# Mutating a nanobody against a CENP-V/GFA domain protein

The target is a CENP-V/GFA domain-containing protein from Rhodobacterales.

Target sequence: MSELRTGGCLCGAVRFSARVEAGLQACHCRQCQQWTGGGPLFVAHVAEMQITQGEDALHSYHASHWGERITCATCGSTLWWKMQGKPTRGVAAGLLDDQAGLTVTEEIFVDYRPDWLPAFEGATQSTEAQEEAKLRAYLEREST

Starting nanobody, numbered sequentially along the chain: EVQLVESGGGLVQAGGSLRLSCVASGIDLSDYETAWYRQPPGNERDWVATIIWSIGLYADSVKGRFTVSRDNAKNTLYLQMNSLEPEDTATYYCWDQRGDIWGQGTLVTVSS

Here is the predicted structure of the unmutated complex.
């Protein structure tokens, strides 16, 4: 079940509240590794989110027709990945004030996991090809 | 030292075809999504097509006429443009998700 949680960036300029699912996704894609600088992006899925402070302090990097990566313009904190035209966001789990009960339940793009980073026990795994198949199926449903 | 270099533009009559190329150096286009944009004279830059993995996405105005593709061995993005209309006249730009650089673009002029 999801719970209402709060969070924010390192400097406090950006604050938010969101309904957060307890299962985290570790995204090992190359872009997430480069963006975090420390391994995967640990994604907390939210269906609903309210920016309570600092909406004007958001920086969008490589905004495209598809999606964008949002960073705090003041301190550089990784905030969330956002799909264009959708309300859902993948929020960096480290931003949450209270992280109790969160666990990594899924790893994606595991073919890019570096050898120095062990897998998470009990998490499901998917490769890049499996993620491509999911996107293709989604787009087929939306176009019919 | 990242470069995106577009080519293949030119003057073509309505109903004609052109194939645009975008050769990348300093980055690998296969890592994520890449796209074509166009800027009609006196107007803002508009999205045309995106390729992510092997999946092409298109603006409504070009769907069915344009095809985006990528040749990873040549590090090249292509845009096949068929059934060209005067409204397709624009400078066409290649974009990569990581790219900080828009190339000089390649001009496509479609005459009636």
């Amino acid at each position: 079940m999801s719970e209402l949680r709060t969070g924010g960036c390192l400097c406090g300029a950006v604050r938010f509240s969101a309904r957060v699912e307890a299962g985290l996704q570790a995204c090992h894609c190359r872009q997430c590794q480069q963006w975090t600088g420390g391994g995967p992006l640990f994604v907390a899925h939210v269906a609903e989110m309210q920016i309570t402070q600092g909406e004007d302090a958001l920086h969008s990097y490589h905004a495209s027709h598809w999606g964008e990566r949002i960073t705090c313009a003041t301190c550089g904190s990784t905030l969330w990945w956002k799909m264009q035209g959708k309300p859902t966001r993948g929020v960096a789990a480290g931003l949450l004030d209270d992280q109790a009960g969160l666990t990594v339940t899924e790893e994606i793009f595991v073919d890019y996991r570096p050898d120095w980073l062990p897998a998470f026990e009990g998490a499901t795994q998917s490769t890049e090809a499996q993620e491509e198949a999911k996107l293709r199926a989604y787009l087929e449903r939306e176009s019919t | 030292e990242v470069q995106l270099v577009e080519s293949g533009g030119g003057l073509v009559q309505a109903g004609g075809s052109l194939r645009l190329s975008c050769v990348a150096s300093g980055i690998d286009l296969s890592d994520y999504e890449t796209a074509w944009y166009r800027q009609p004279p006196g107007n803002e830059r508009d999205w045309v097509a995106t390729i992510i993995w092997s999946i092409g996405l298109y603006a409504d105005s070009v769907k069915g006429r344009f095809t985006v593709s990528r040749d990873n061995a040549k590090n090249t993005l292509y845009l096949q443009m068929n059934s060209l209309e005067p409204e397709d006249t624009a400078t066409y730009y290649c974009w990569d998700q990581r790219g900080d650089i828009w190339g000089q673009g390649t001009l496509v002029t479609v005459s009636s």

All structures and binding changes described here are predictions from a computational model, not measurements.

## Mutant 1

Tyr32His, Ser54Asn and Leu57Ile together are predicted to be severely damaging. In the starting design, which serves as the baseline, Tyr32 rests against target Gln31, Ser54 hydrogen-bonds to target Glu132 and Arg136, and Leu57 lies against target Trp66 and Leu139. The mutant cannot be placed reliably on the target, and no single mutation can be blamed.

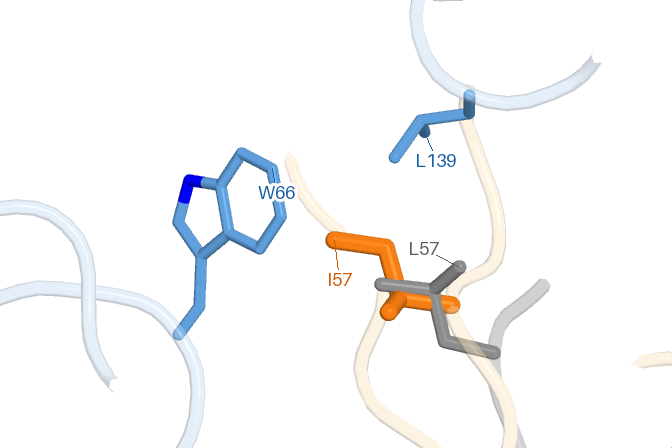
Leu57Ile beside target Trp66 and Leu139, with the old side chain gray, the new one orange and target residues blue. These views use one predicted model apiece and draw its polar contacts as dashes; the description keeps to bonds found in a majority of the models.

## Mutant 2

Tyr32Asp is predicted to be damaging. The short carboxylate does not replace the ring's contact with target Gln31. Binder Gln97 and Arg98 also lose backbone hydrogen bonds to target His62, and new contacts from binder Glu33 to target Ser64 and His65 apparently fail to compensate in this background.

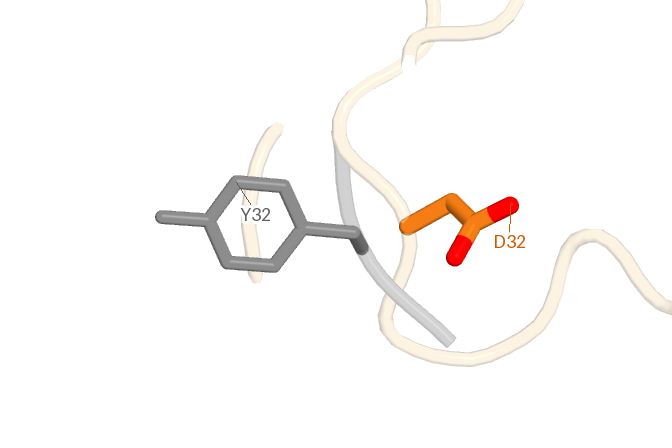
Tyr32Asp, with the old binder superimposed on the new pose and no target residue near enough to draw.

## Mutant 3

The combination of Asp31Glu, Trp53Met and Ile55Leu is predicted to be advantageous and becomes the baseline. Asp31 only grazes target Gln31, whereas glutamate, one methylene longer, forms a salt bridge with target Arg30 and a backbone hydrogen bond to target Gln31.

In CDR2, the flexible Met53 keeps tryptophan's contacts with target Phe109, Glu128, Glu132 and Leu135, but gives up target Glu131 and the hydrogen bond to Glu128. Leu55 extends its contacts to target Leu139, while binder Ser54 loses some hydrogen bonding. The individual contributions cannot be separated here.

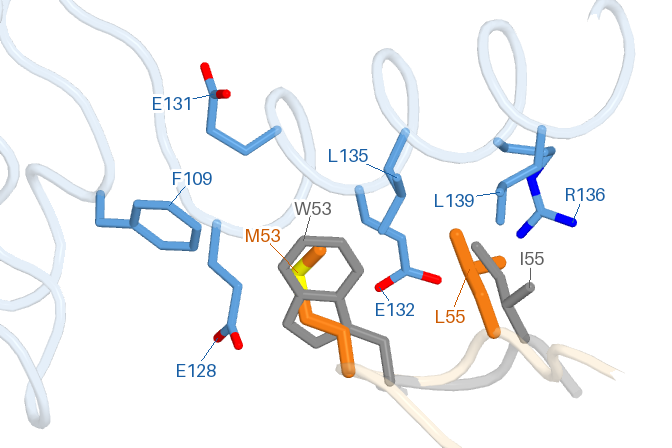
Trp53Met and Ile55Leu among target Phe109, Glu128, Glu131, Glu132, Leu135, Arg136 and Leu139.

## Mutant 4

Introducing Tyr32Leu, Leu55Asn and Arg98Trp is predicted to be highly damaging. No dependable complex emerges. Leucine cannot reproduce the hydrogen bond from Tyr32 to target Gln34, and polar asparagine seems ill suited to target Leu135 and Leu139. Tryptophan might also disturb the backbone bonds from Arg98 to target Tyr61 and His62.

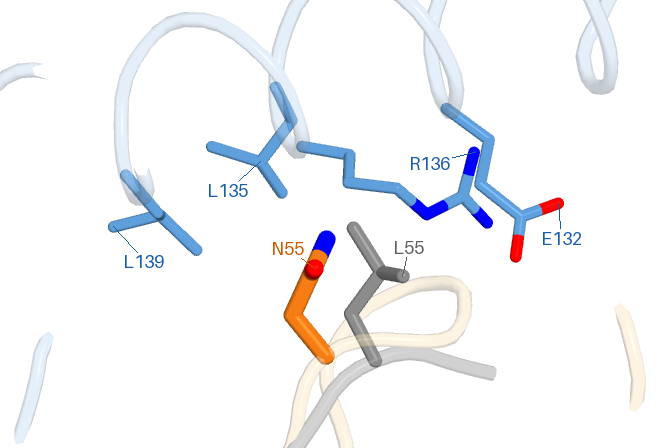
Leu55Asn with target Glu132, Leu135, Arg136 and Leu139.

## Mutant 5

On its own, Thr50Asn is predicted to be strongly damaging. Threonine has no persistent target contact, and asparagine merely brushes target His65. Meanwhile binder Gln97 trades its hold on target His62 for contacts with Tyr61 and Ala63, suggesting that the cost on this baseline comes indirectly, through CDR3.

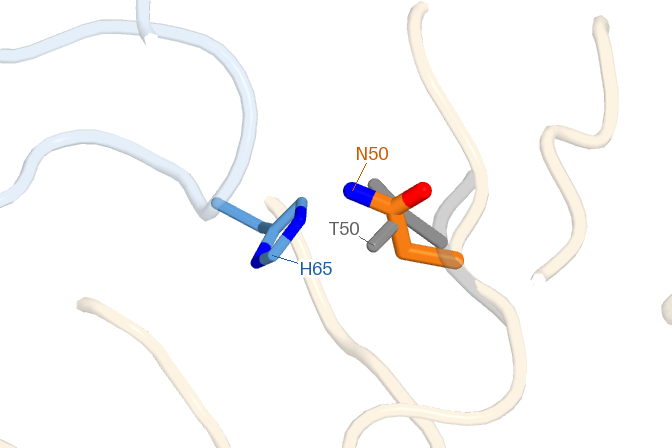
Thr50Asn near target His65.

## Mutant 6

The charge reversal Glu31Lys is predicted to be severely damaging. It replaces the salt-bridge partner of target Arg30 with another positive charge. Repulsion is a plausible cause, although there is no reliable pose in which to examine it.

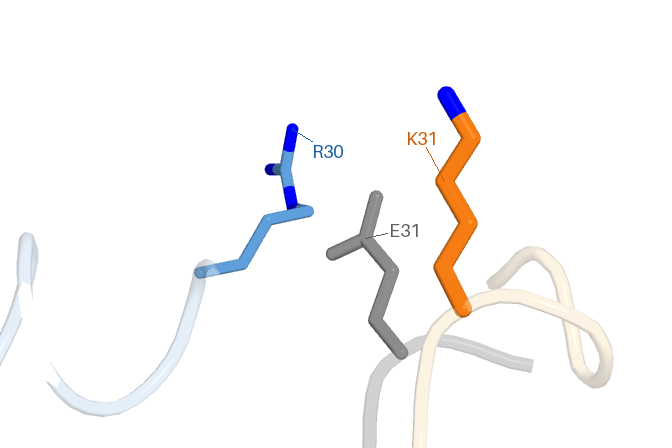
Glu31Lys beside target Arg30.

## Mutant 7

Tyr32Phe, which removes just a hydroxyl, is predicted to be damaging. The ring still meets target Gln31, but the hydrogen bond to target Gln34 disappears, as does the backbone bond from binder Arg98 to target Tyr61. When a ring occupies this position, its hydroxyl appears useful.

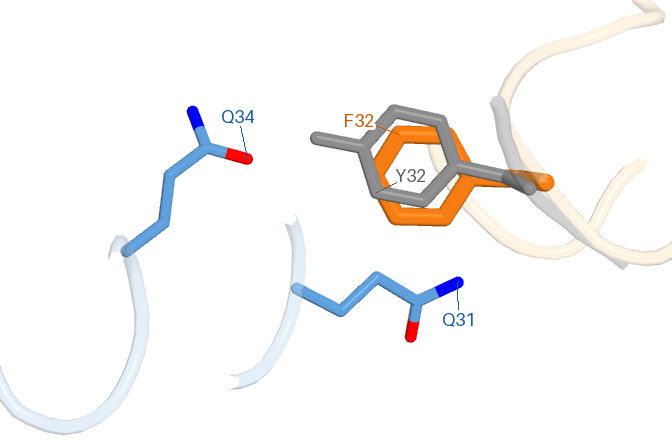
Tyr32Phe with target Gln31 and Gln34.

## Mutant 8

A mutant carrying Glu31Ile, Gly56Thr and Asp100Asn is predicted to suffer severe damage to binding. Its pose is uncertain. Isoleucine cannot form a salt bridge with target Arg30, but threonine may also restrict the CDR2 backbone, and asparagine removes the charge from a residue touching target His62.

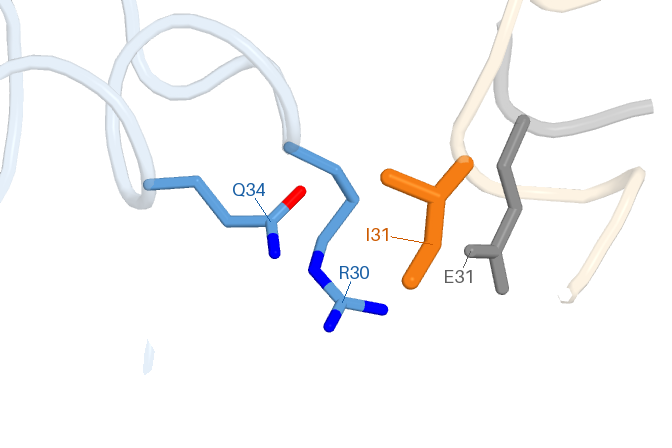
Glu31Ile near target Arg30 and Gln34.

## Mutant 9

Together, Glu31Asp, Tyr32Phe and Arg98Glu are predicted to be very damaging. The salt bridge to target Arg30 and the hydrogen bond to target Gln34 vanish, as do the backbone bonds from position 98 to target Tyr61 and His62. A new bond from binder Gln97 to target Gln31 seems insufficient to offset them. The penalty exceeds that of Tyr32Phe alone, implicating at least one of the other mutations.

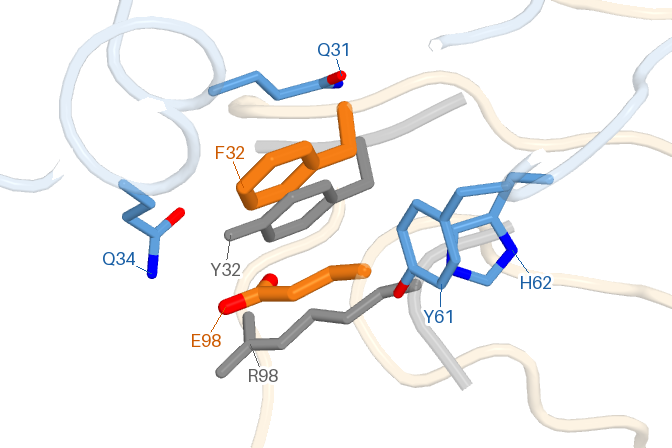
Tyr32Phe and Arg98Glu with target Gln31, Gln34, Tyr61 and His62.

## Mutant 10

The reversion Leu55Ile is predicted to be tolerated, with essentially no change, and the baseline keeps leucine. Isoleucine retains contact with target Glu132, Leu135 and Arg136 but loses Leu139, while binder Ser54 regains its hydrogen bond to target Arg136. These effects may cancel, and the gain in mutant 3 probably owes more to Asp31Glu, Trp53Met or both.

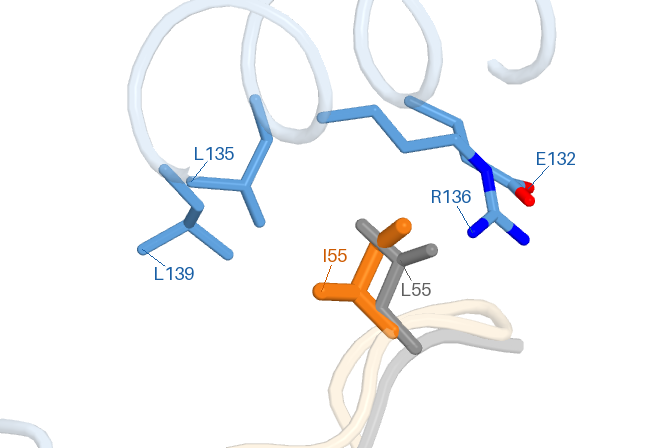
Leu55Ile against target Glu132, Leu135, Arg136 and Leu139.

## Mutant 11

Ile52Leu is predicted to be strongly damaging. Moving the side chain's branch point shifts its contact from target Trp66 to target Leu135. Binder Gln97 also leaves target His62, bonding instead to target Gln31 and Ala63. As in mutant 5, a small CDR2 change appears to unsettle CDR3.

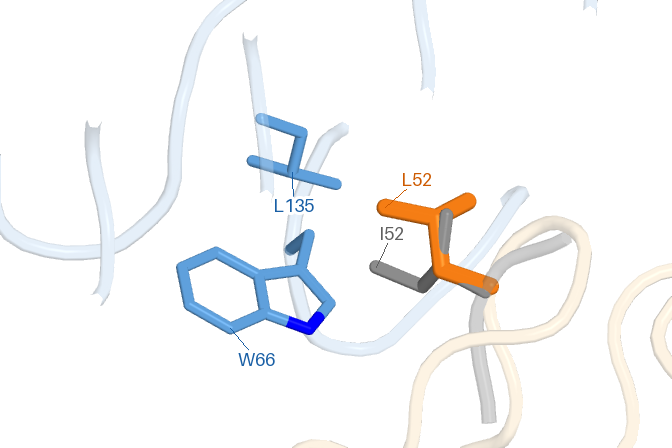
Ile52Leu with target Trp66 and Leu135.

## Mutant 12

Combining Met53Phe, Gln97Phe and Gly99Phe is predicted to be severely damaging. No trustworthy binding pose is found. Rigid rings replace a pliable methionine beside target Phe109, a glutamine bonded to target His62 and a small glycine. Crowding or lost hydrogen bonding could be responsible.

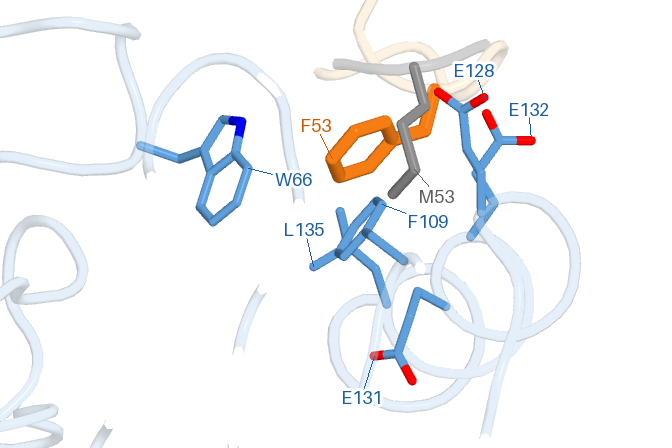
Met53Phe among target Trp66, Phe109, Glu128, Glu131, Glu132 and Leu135.

## Mutant 13

Gly99Arg is predicted to be advantageous and joins the baseline. Like glycine, arginine only skims target His62, so its own contacts do not explain the gain. Elsewhere, binder Glu33 now meets target Trp66, and binder Tyr37 rests against and hydrogen-bonds to target His65. An indirect effect on how the nanobody sits is possible.

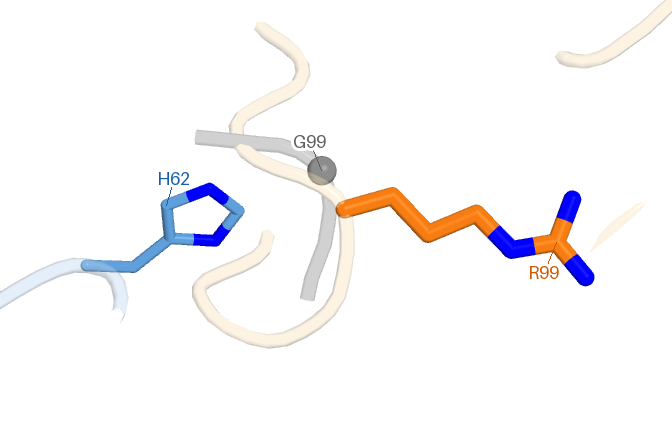
Gly99Arg near target His62.

## Mutant 14

The set Met53Trp, Ser54Thr and Arg99Gly is predicted to be highly damaging. Tryptophan adds contacts with target Glu128 and Glu131, and threonine adds a hydrogen bond to target Arg136. However, binder Tyr32 loses target Gln31 and Gln34, and binder Glu33 loses target Trp66. Richer contacts in one loop need not improve the whole interface.

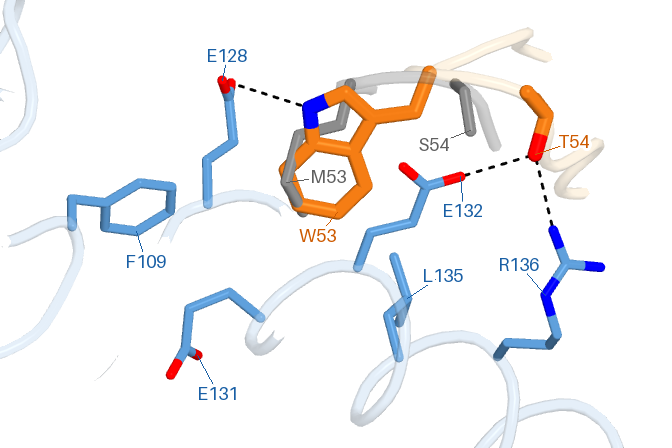
Met53Trp and Ser54Thr with target Phe109, Glu128, Glu131, Glu132, Leu135 and Arg136.

## Mutant 15

Tyr32Asn, Leu57Asp and Asp100Tyr are jointly predicted to be severely damaging. The mutant has no well-defined pose. Placing a carboxylate against hydrophobic target Trp66 and Leu139 is likely to be costly, though the other mutations also replace partners of target Gln31, Gln34 and His62.

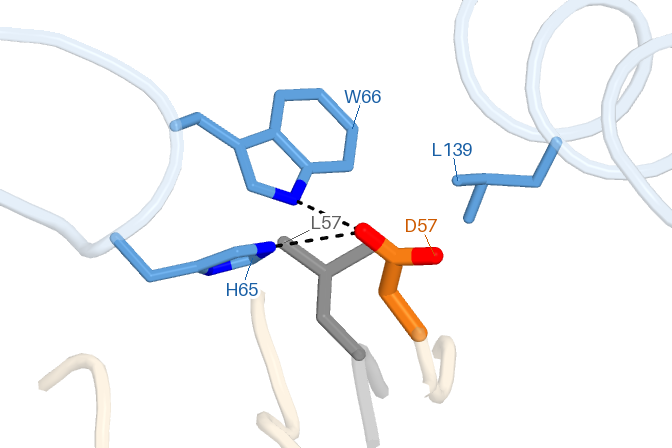
Leu57Asp beside target His65, Trp66 and Leu139.

## Mutant 16

Made together, Tyr32Asp, Thr34Leu and Thr50Asn are predicted to be advantageous, and all three enter the baseline. Asp32 loses the bond to target Gln34 and only grazes target Gln31. Leu34, like threonine, makes no lasting target contact. Asn50 lightly touches target Ser64, His65 and Trp66, and binder Trp95 gains contact with target His62.

These contacts hardly explain the result, since Tyr32Asp and Thr50Asn are each predicted to be damaging on earlier baselines. Their effects appear to depend on context, perhaps on each other or on binder Leu34 or Arg99.

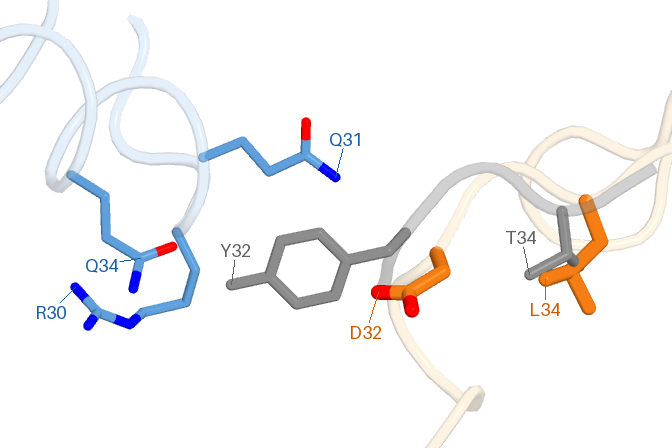
Tyr32Asp and Thr34Leu with target Arg30, Gln31 and Gln34.

## Mutant 17

Asn50Asp with Leu55Pro and Arg99Tyr is predicted to be very damaging. No reliable complex results. Proline may distort CDR2 where Leu55 meets the target helix bearing Leu135 and Leu139, while the other mutations make the binder more negative near the target's His62 loop.

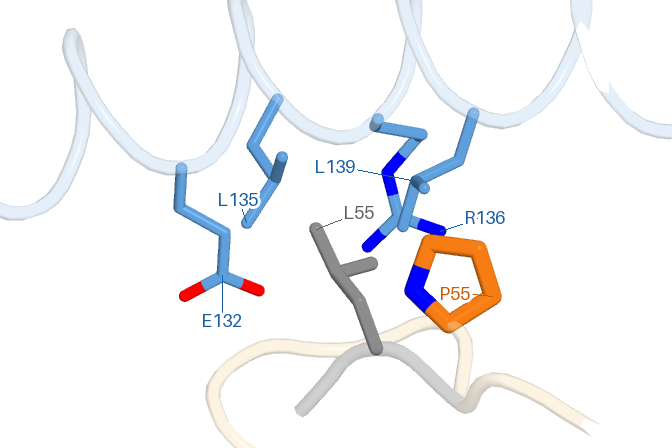
Leu55Pro, superimposed on the earlier design's pose, with target Glu132, Leu135, Arg136 and Leu139.

## Mutant 18

The three serine mutations Leu55Ser, Gln97Ser and Arg99Ser are predicted to be severely damaging. The binding geometry is unresolved, but shorter side chains probably withdraw contact both from the target helix around Leu135 and from target His62.

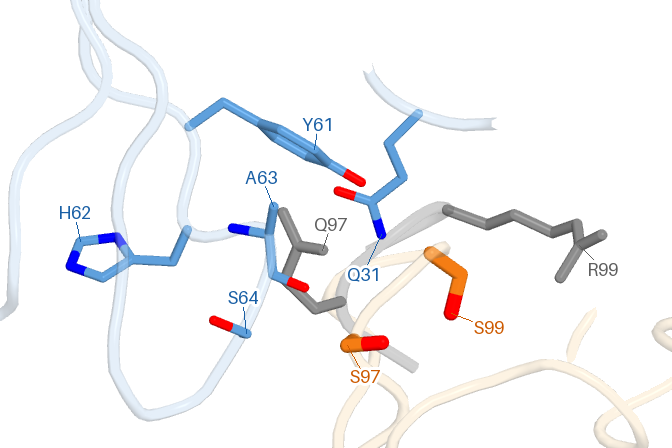
Gln97Ser and Arg99Ser near target Gln31, Tyr61, His62, Ala63 and Ser64.

## What the predictions favor

The best design is mutant 16, predicted to bind far better than the start and modelled with a confident interface. It carries Asp31Glu, Tyr32Asp, Thr34Leu, Thr50Asn, Trp53Met, Ile55Leu and Gly99Arg.

Final sequence: EVQLVESGGGLVQAGGSLRLSCVASGIDLSEDELAWYRQPPGNERDWVANIIMSLGLYADSVKGRFTVSRDNAKNTLYLQMNSLEPEDTATYYCWDQRRDIWGQGTLVTVSS

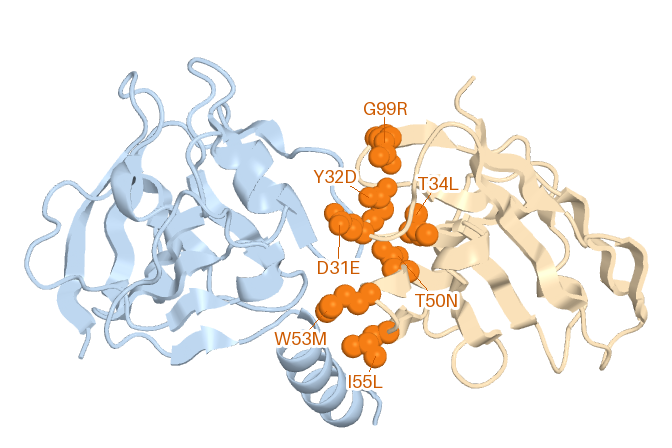
The final complex, with the target pale blue, the binder pale orange and side chains that differ from the start as orange spheres.

The predictions favor a binder that holds the target loop from Tyr61 to Trp66. Binder Glu33, Gln97 and the backbone of Arg98 supply hydrogen bonds, while Trp47, Ile52, Trp95 and Asp100 fit against the loop. Arg98 also reaches target Gln31 and Gln34, and arginine is preferred to glycine at binder position 99.

Against target Phe109 and the helix from Glu132 to Leu139, they favor a largely aliphatic CDR2: methionine at 53, leucine or isoleucine at 55 and leucine at 57, with Ser54 bonding to target Glu132. Glutamate is favored at binder position 31, although its salt bridge to target Arg30 is not among the final design's contacts.

They argue against lysine at binder position 31, leucine at 52 and changes that draw Gln97 away from target His62. Polar residues at 55 or 57 and proline at 55 also look unfavorable, though they appear only alongside other mutations. Binder Asp32 and Asn50 are favored only in the combination that includes Leu34 and Arg99, so these four are best kept together.